# Design review: a minibinder for a BamD-like protein

The target is the outer membrane lipoprotein BamD-like domain-containing protein from a Flavobacteriales bacterium.

Target sequence: MKKIKLIILLIFSLNFAFCSNSLKEIRDLYYKVNLEEKELKDFENYLLNNVKTTNPELEGYKAVLWFLKARDYYNPYKKYESFTKGKKELEFILKKYPNNIELHFLRLTIQDNLPSFLGYNNNISEDEKFIKEKVKEIKNDPDLVQRIVEYLAQKK

Starting binder sequence: RRRRRMRRKKKKMKKELKEWKKKNKGGISFAFNREFAETMAAAMMIMVEIEEEAEEKKKKKKQ

Predicted complex (target, then binder):
Amino acid sequence: MKKIKLIILLIFSLNFAFCSNSLKEIRDLYYKVNLEEKELKDFENYLLNNVKTTNPELEGYKAVLWFLKARDYYNPYKKYESFTKGKKELEFILKKYPNNIELHFLRLTIQDNLPSFLGYNNNISEDEKFIKEKVKEIKNDPDLVQRIVEYLAQKK
Amino acid sequence: RRRRRMRRKKKKMKKELKEWKKKNKGGISFAFNREFAETMAAAMMIMVEIEEEAEEKKKKKKQ
């Protein structure tokens, strides 16, 4: 009985720790691809191979992948189509999870850095306000807190 | 009419691209870079022309 309880606790602890590390690694890869320090295909492959767990944040990173594809495509039709898909998917996911702070942070960082002629810039003030109010409520995710604080400091 | 609207859209895009370039003088910003901004502006101008041509064909077919 005692050994079985310990084994169950170990299995649970490993699964929890594994999920937490997975999200930090997704963020690390995303930032490196944005800074052109990693290939887009490596990020895409990581997201596809990490499909065992579905969560709002993973759905968000799959959506913003389309913006990175739009950056890399040369063909104007594929470029436009990829941008449009990223926008549609990110908005759909935010409707599905309207209180998820990481999704609002993803949209903020996308919209804030897009040229205005693309017409995806109407949620910047909303997302910034939401993030500023909610960052204090983040528990057990110092990686996300640090990224938000650093980004907001850079804006002004 | 349509030509005037197209010209206004293209002029607005060029202005907004110029403003983005001023904000991002270093050439690289988080998520997006100068090459993206320039090529996306070009892609948008092409897609606007395709949309106007498709609307023109739709009107002729319906008429």
């Amino acid at each position: 009985m005692k050994k079985i309880k310990l084994i169950i606790l170990l299995i649970f602890s490993l699964n929890f720790a594994f999920c937490s590390n997975s999200l930090k690694e997704i963020r690390d890869l995303y930032y490196k691809v944005n800074l052109e320090e990693k290939e887009l295909k490596d990020f895409e492959n990581y997201l596809l191979n990490n499909v065992k767990t579905t969560n709002p944040e993973l759905e968000g990173y799959k959506a913003v992948l389309w913006f990175l594809k739009a950056r890399d495509y040369y063909n104007p039709y594929k470029k436009y189509e990829s941008f449009t898909k990223g926008k549609k998917e990110l908005e759909f996911i935010l409707k599905k999870y309207p209180n998820n702070i990481e999704l609002h942070f993803l949209r903020l960082t996308i919209q804030d850095n897009l040229p205005s002629f693309l017409g995806y810039n109407n949620n910047i003030s909303e997302d910034e306000k939401f993030i500023k109010e909610k960052v204090k409520e983040i528990k057990n995710d110092p990686d996300l807190v640090q990224r938000i604080v650093e980004y907001l400091a850079q804006k002004k | 009419r349509r030509r005037r609207r197209m010209r206004r859209k293209k002029k607005k895009m060029k202005k907004e691209l110029k403003e983005w370039k001023k904000k991002n003088k270093g050439g690289i910003s988080f998520a997006f870079n100068r090459e993206f901004a320039e090529t996306m502006a070009a892609a948008m101008m092409i897609m606007v022309e395709i949309e106007e041509e498709a609307e023109e064909k739709k009107k002729k077919k319906k008429q």

All structures, and every verdict on whether an edit helps, harms or preserves binding, are computed rather than measured.

## The second helix and the connecting loop

Round 1 puts alanine in place of Met40, in the binder's second helix, and predicted binding is reduced. The methionine lies against the target's Lys79, Tyr80, Phe83 and Leu118, whereas the alanine variant cannot be placed reliably on the target. A lone methyl group probably leaves this largely hydrophobic patch unfilled. The starting design remains the baseline.

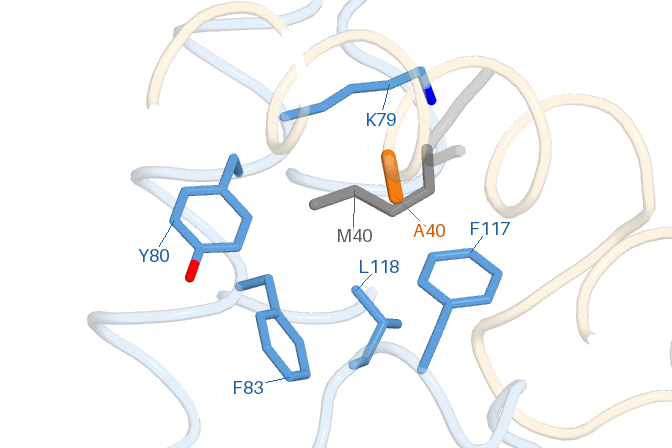
Alanine (new side chain, orange) in place of Met40 (old, gray), with target residues including Lys79, Tyr80, Phe83 and Leu118 in blue. Here and below, any dashes link polar atoms that lie close in one sampled model; a bond that most other predictions lack is treated as absent in the text.

Round 2 tries tyrosine in place of Phe30, in the loop between the binder's helices, with little change in predicted binding. The phenylalanine touches the target's Tyr30, Tyr31, Asn34 and Thr109. The new ring keeps Tyr31 and Thr109 and trades the other two for the target's Tyr151, apparently an even exchange. The edit is not kept.

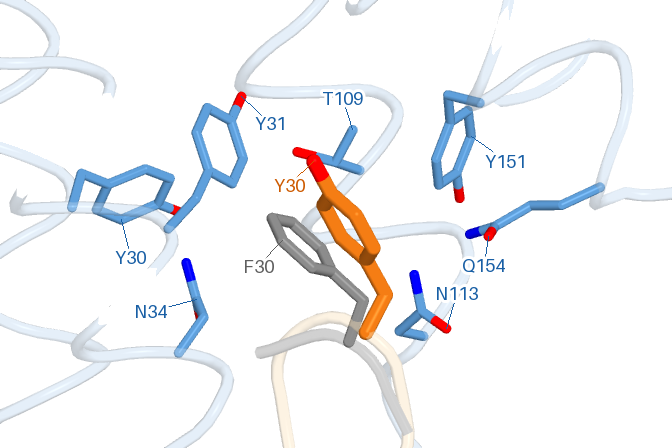
Tyrosine in place of the binder's Phe30, near the target's Tyr30, Tyr31, Asn34, Thr109 and Tyr151.

Tryptophan in place of Phe30, in round 3, is expected to leave affinity about the same. The larger ring still meets the target's Tyr31, Asn34 and Thr109, leaving its Tyr30 and reaching its Asn113. This site seems to accept different aromatic rings with little preference, and phenylalanine stays.

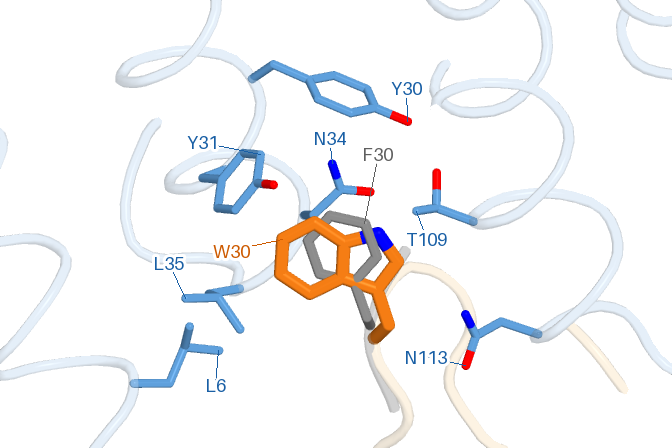
Tryptophan in place of Phe30, with the target's Tyr30, Tyr31, Asn34, Thr109 and Asn113.

In round 4, histidine in place of the loop's Ala31 leaves predicted binding essentially unchanged. The alanine's backbone forms a hydrogen bond to the target's Arg71, while the histidine only grazes Arg71 and Asn34. The binder's Phe30 gains a contact with the target's Tyr151, but there is no net benefit, and the baseline stands.

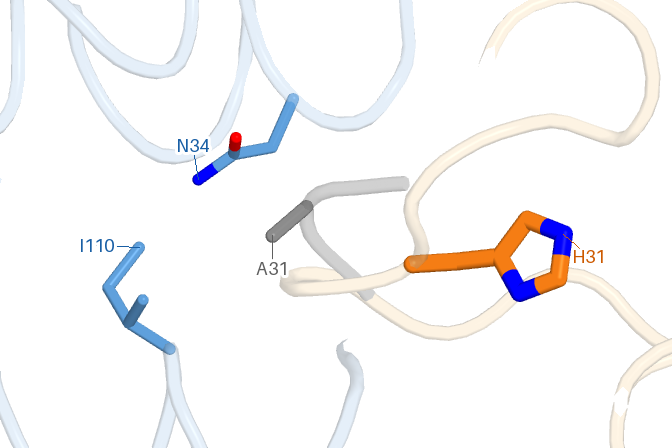
Histidine in place of Ala31, beside the target's Asn34 and Ile110.

## The faces of the two helices

Round 5 places isoleucine in place of Leu17, in the first helix, and is predicted to diminish binding. The leucine rests on the target's Phe117; with isoleucine, no dependable bound arrangement emerges. The two are the same size, but isoleucine branches closer to the backbone, which may spoil the fit against the ring or suit this turn of helix less well. Leucine is retained.

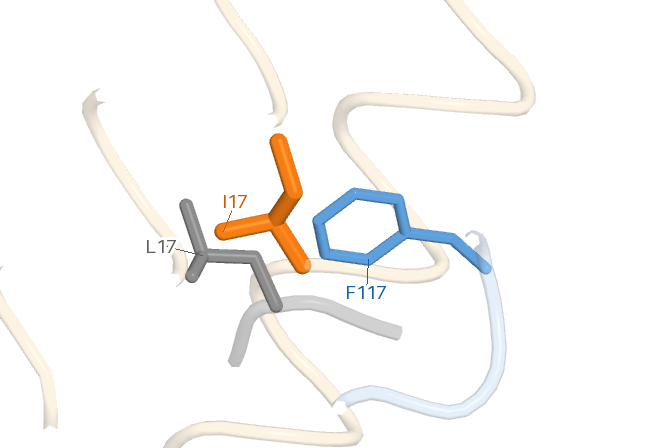
Isoleucine in place of Leu17, with the target's Phe117.

With tryptophan in place of Phe36 in the second helix, round 6 shows no real shift in expected affinity. The phenylalanine sits among the target's Ala70, Arg71, Leu114 and Leu118. Tryptophan keeps the last three, loses Ala70 and donates a hydrogen bond to the backbone of the target's Phe67. Gain and loss may cancel, and the edit is set aside.

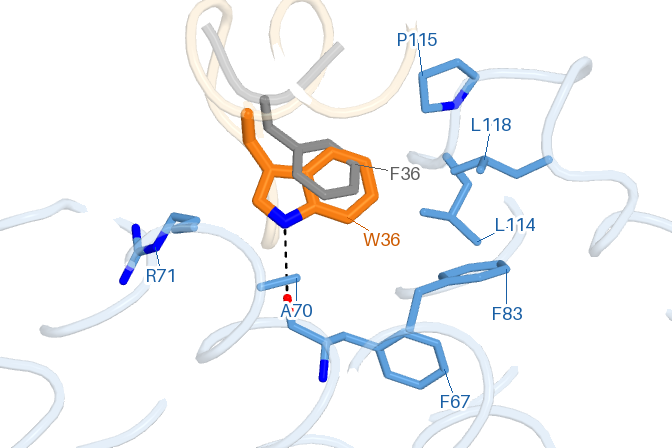
Tryptophan in place of Phe36, among the target's Phe67, Ala70, Arg71, Leu114 and Leu118.

Round 7, tyrosine in place of Met40, is expected to reduce affinity. Methionine's contacts with the target's Lys79, Tyr80, Phe83 and Leu118 give way to a complex too uncertain to interpret. Since both a small residue and a bulky, rigid one fare worse, the site probably favors a flexible hydrophobic chain of intermediate size. Met40 stays.

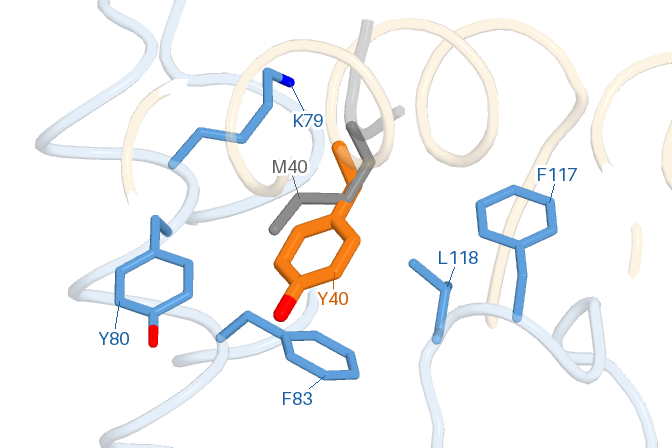
Tyrosine in place of Met40, near the target's Lys79, Tyr80, Phe83 and Leu118.

Asparagine in place of Glu51, farther along the second helix, has little effect on predicted binding in round 8. The glutamate only brushes the target's Tyr80, and the asparagine makes no lasting contact. The position appears too peripheral to matter much, and the edit is dropped.

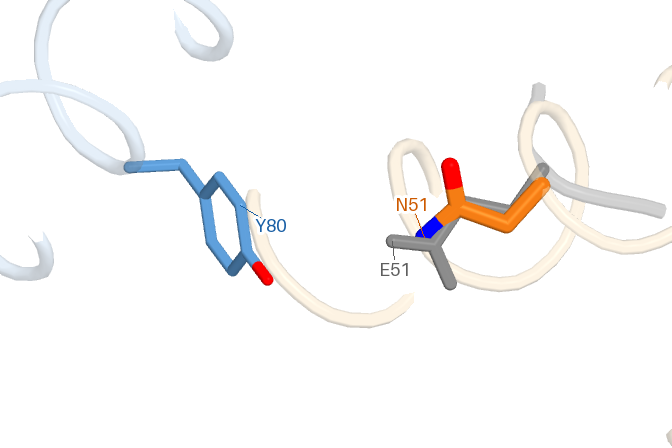
Asparagine in place of Glu51, with the target's Tyr80.

Round 9 uses valine in place of Ile46 in the same helix, and predicted affinity holds about level. The shorter side chain loses isoleucine's contact with the target's Pro76. Elsewhere, the binder's Thr39 takes over from Ala43 against that proline, its Phe30 reaches the target's Asn113, and its Glu35 forms a salt bridge with the target's Lys79. Hydrogen bonds from the binder's Asn33 and Thr39 to the target's Glu36 and Lys79, respectively, disappear. These shifts seem to balance, and the baseline is unchanged.

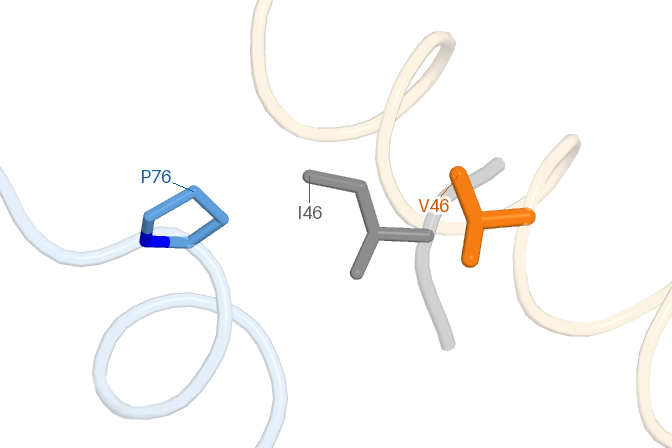
Valine in place of Ile46, beside the target's Pro76.

## The loop beside the target's Asn34 and Glu36

In round 10, glutamine in place of Asn33 is predicted to diminish binding. The asparagine makes a hydrogen bond to the target's Glu36, but the variant has no trustworthy placement. Glutamine carries the same amide on a longer chain, which suggests that reach matters here. Asparagine is kept.

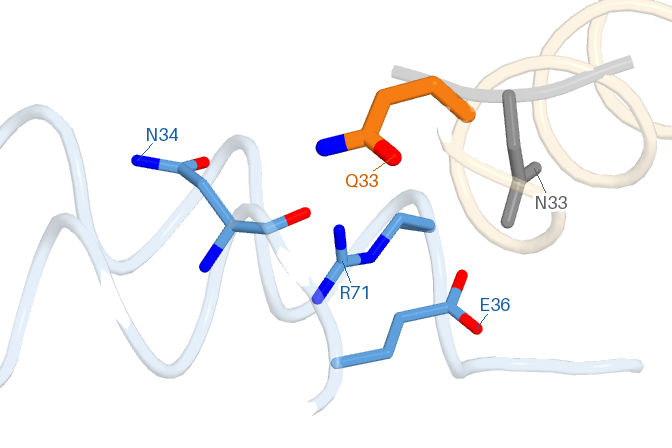
Glutamine in place of Asn33, overlaid on the earlier design's pose, with the target's Asn34, Glu36 and Arg71.

Round 11 brings threonine in place of Ala31, and predicted binding is about the same. The backbone hydrogen bond to the target's Arg71 survives, and threonine adds both packing and a hydrogen bond with the target's Asn34. A new polar bond may merely replace one made with water, which could explain the lack of gain. The edit is not carried forward.

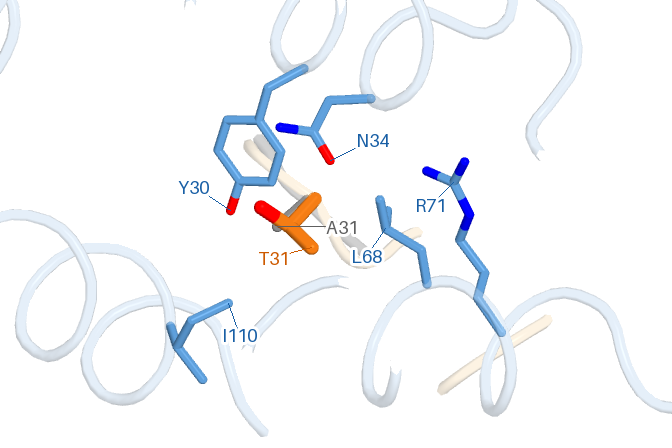
Threonine in place of Ala31, near the target's Tyr30, Asn34, Leu68, Arg71 and Ile110.

With histidine in place of Asn33, in round 12, predicted binding is reduced. Where asparagine bonds to the target's Glu36, the histidine variant yields no reliable model of the complex. Histidine can also form hydrogen bonds, so its bulk or geometry is the likelier problem. The starting design is still the baseline.

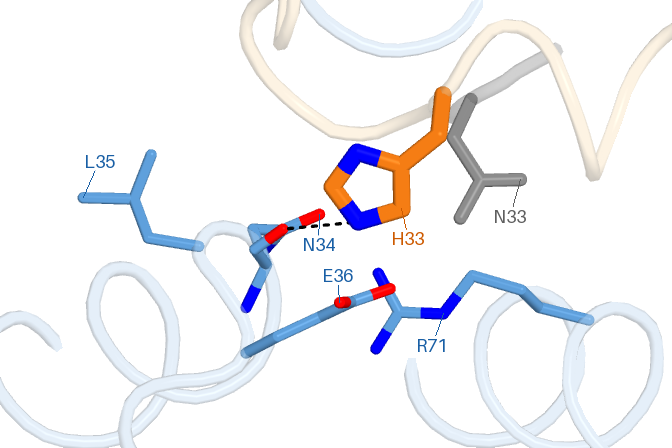
Histidine in place of Asn33, with the target's Asn34, Leu35, Glu36 and Arg71.

## The first helix at the target's Phe117

Round 13 puts isoleucine in place of Met13 and is predicted to boost binding greatly. Both side chains lie against the target's Phe117. Elsewhere, the binder's Phe30 gains the target's Asn113, and its Glu35 forms a salt bridge with the target's Lys79. The binder's Thr39 gives up its hydrogen bond to that lysine and meets the target's Pro76, which the binder's Ala43 and Ile46 no longer press against.

Much the same rearrangement brings no benefit in round 9, so the contacts do not explain the gain. Possibly the less flexible isoleucine presents a better-defined surface to the ring. This variant becomes the baseline.

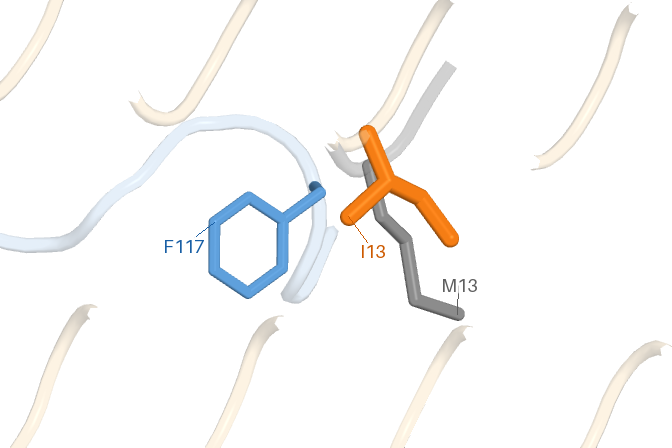
Isoleucine in place of Met13, with the target's Phe117.

## The loop and its flanking helices

Leucine in place of Asn33, in round 14, is expected to reduce affinity sharply. In the baseline, the asparagine bonds to the target's Glu36 and leans on its Arg71; the leucine variant settles into no credible bound position. Leucine is roughly similar in shape but wholly nonpolar, which probably suits these charged neighbors poorly. The edit is discarded.

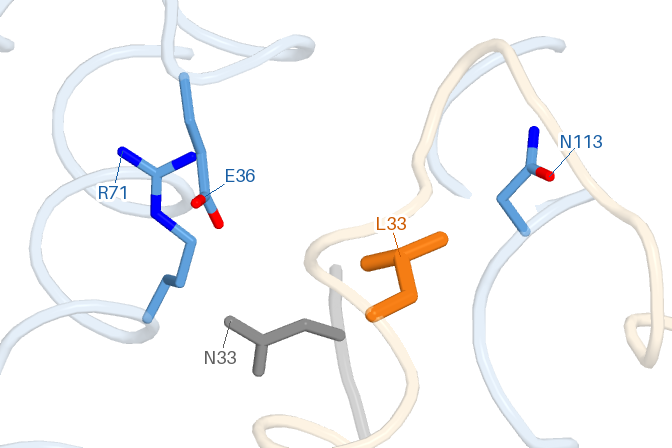
Leucine in place of Asn33, near the target's Glu36, Arg71 and Asn113.

Round 15 tries valine in place of Ala43, in the second helix, and predicted binding is improved. Alanine hardly reaches the target's Pro76, while valine sits against both Pro76 and Tyr80. Its extra methyl groups plausibly fill a gap beside the two rings. The gain comes even though the binder's Asn33 loses its hydrogen bond to the target's Glu36. Val43 joins Ile13 in the baseline.

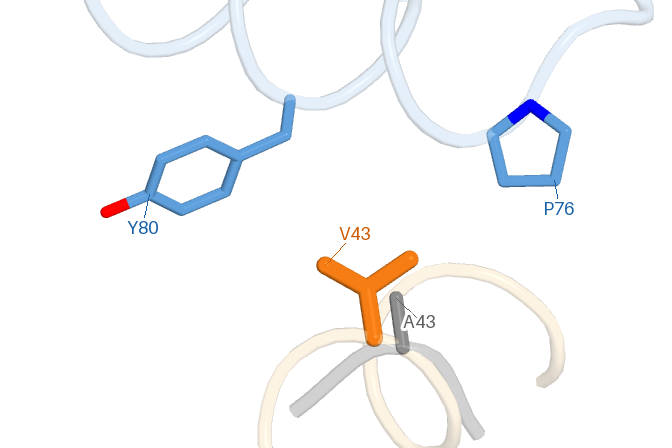
Valine in place of Ala43, with the target's Pro76 and Tyr80.

In round 16, tyrosine in place of Trp20, in the first helix, is predicted to diminish binding. Both residues form a hydrogen bond to the backbone of the target's Asn113 and rest on its Pro115, and tyrosine also touches its Leu114. The contacts do not account for the loss, though the broader indole may cover the proline better. Tryptophan stays.

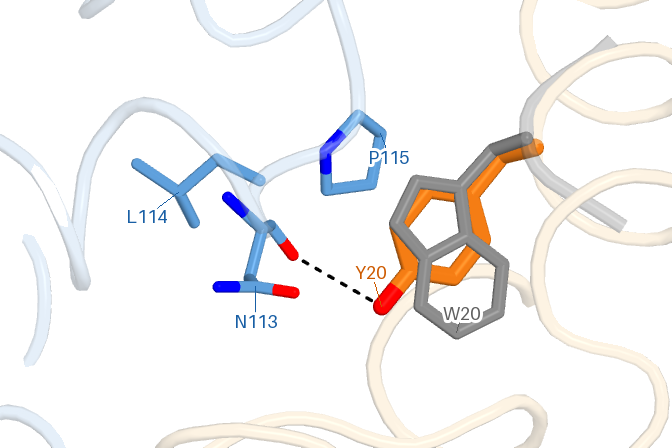
Tyrosine in place of Trp20, beside the target's Asn113, Leu114 and Pro115.

Round 17, methionine in place of Ala31, is expected to enhance affinity. In the current baseline, the alanine offers only a backbone hydrogen bond to the target's Asn34. Methionine makes backbone hydrogen bonds with the target's Asn34 and Arg71, and nestles against its Tyr30, Asn34, Phe67, Leu68 and Ile110. A long, flexible, nonpolar chain seems to enter a hydrophobic pocket that histidine and threonine, tried on the starting design, do not fill. Met31 is carried forward.

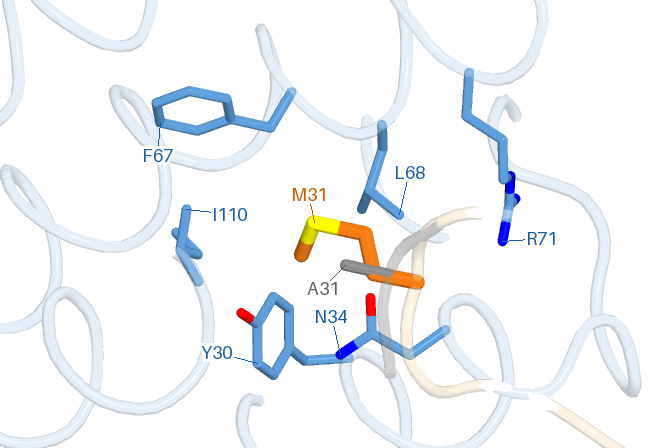
Methionine in place of Ala31, among the target's Tyr30, Asn34, Phe67, Leu68, Arg71 and Ile110.

Lysine in place of Met47, in the second helix, leaves predicted binding about level in round 18. Either side chain lies on the target's Tyr80. Lysine's hydrocarbon stem can probably stand in for methionine while its charge stays in water. The baseline keeps methionine.

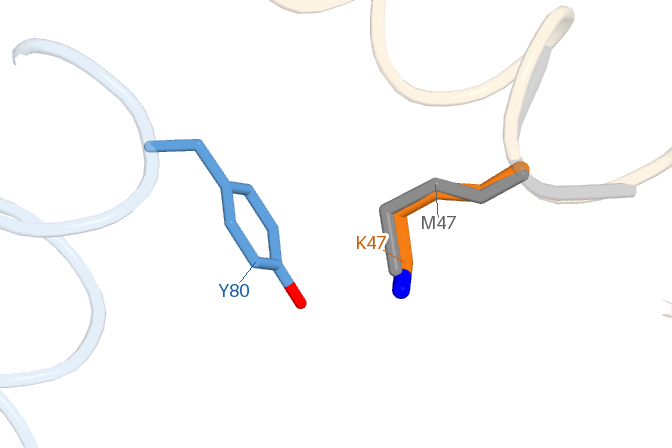
Lysine in place of Met47, with the target's Tyr80.

Round 19 puts aspartate in place of Asn33, and predicted binding is essentially unchanged. In this baseline, the asparagine again bonds to the target's Glu36 and touches its Arg71. Aspartate instead sets a negative charge near Glu36, normally an unfavorable pairing, so the contacts do not explain the tolerance. Taken with glutamine, histidine and leucine, the result suggests that a short, polar side chain matters more than that particular hydrogen bond. The edit is not adopted.

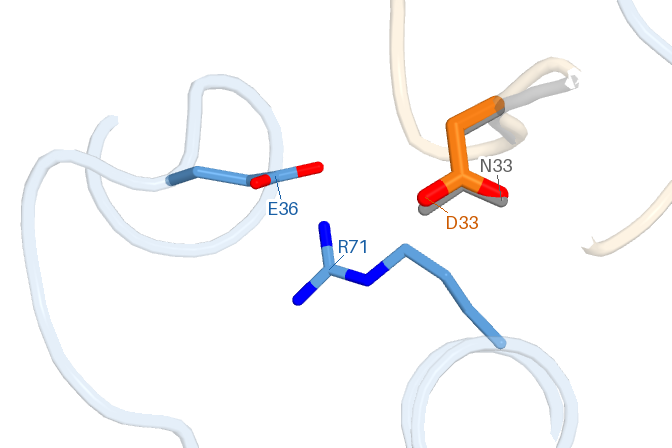
Aspartate in place of Asn33, near the target's Glu36 and Arg71.

## The whole interface

The best design is the baseline from round 17, carrying Ile13, Met31 and Val43, and its predicted binding is far better than that of the starting design.

Best design sequence: RRRRRMRRKKKKIKKELKEWKKKNKGGISFMFNREFAETMAAVMMIMVEIEEEAEEKKKKKKQ

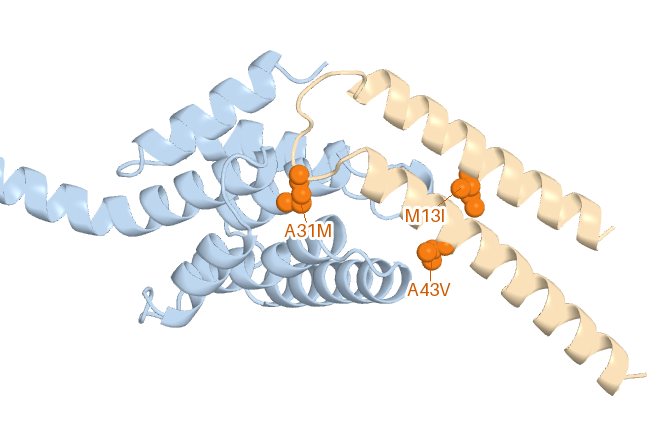
The final complex, with the target in pale blue, the binder in pale orange, and the edited side chains Ile13, Met31 and Val43 as orange spheres.

In the first helix, the predictions favor specific hydrophobic shapes against the target's Phe117: isoleucine at binder position 13, but leucine at 17. Tryptophan is preferred to tyrosine at 20, over the target's Pro115.

In the loop, they favor methionine at 31, reaching the target's Phe67, Leu68 and Ile110, and a short polar residue, asparagine or aspartate, at 33. Phenylalanine, tyrosine and tryptophan serve about equally at 30. The binder's Phe32 also covers hydrophobic target surface, but no alternative is tested.

In the second helix, they favor methionine at 40 and valine at 43, against the target's Pro76 to Phe83 stretch, and accept phenylalanine or tryptophan at 36. Positions 46, 47 and 51 each tolerate the one edit tried.

The predictions argue against alanine or tyrosine at 40, against longer, bulkier or nonpolar residues at 33, and against assuming that a conservative swap at 17 or 20 is harmless. Added side-chain hydrogen bonds bring no clear benefit here; every predicted gain comes from exchanging one nonpolar side chain for another that appears to fit better.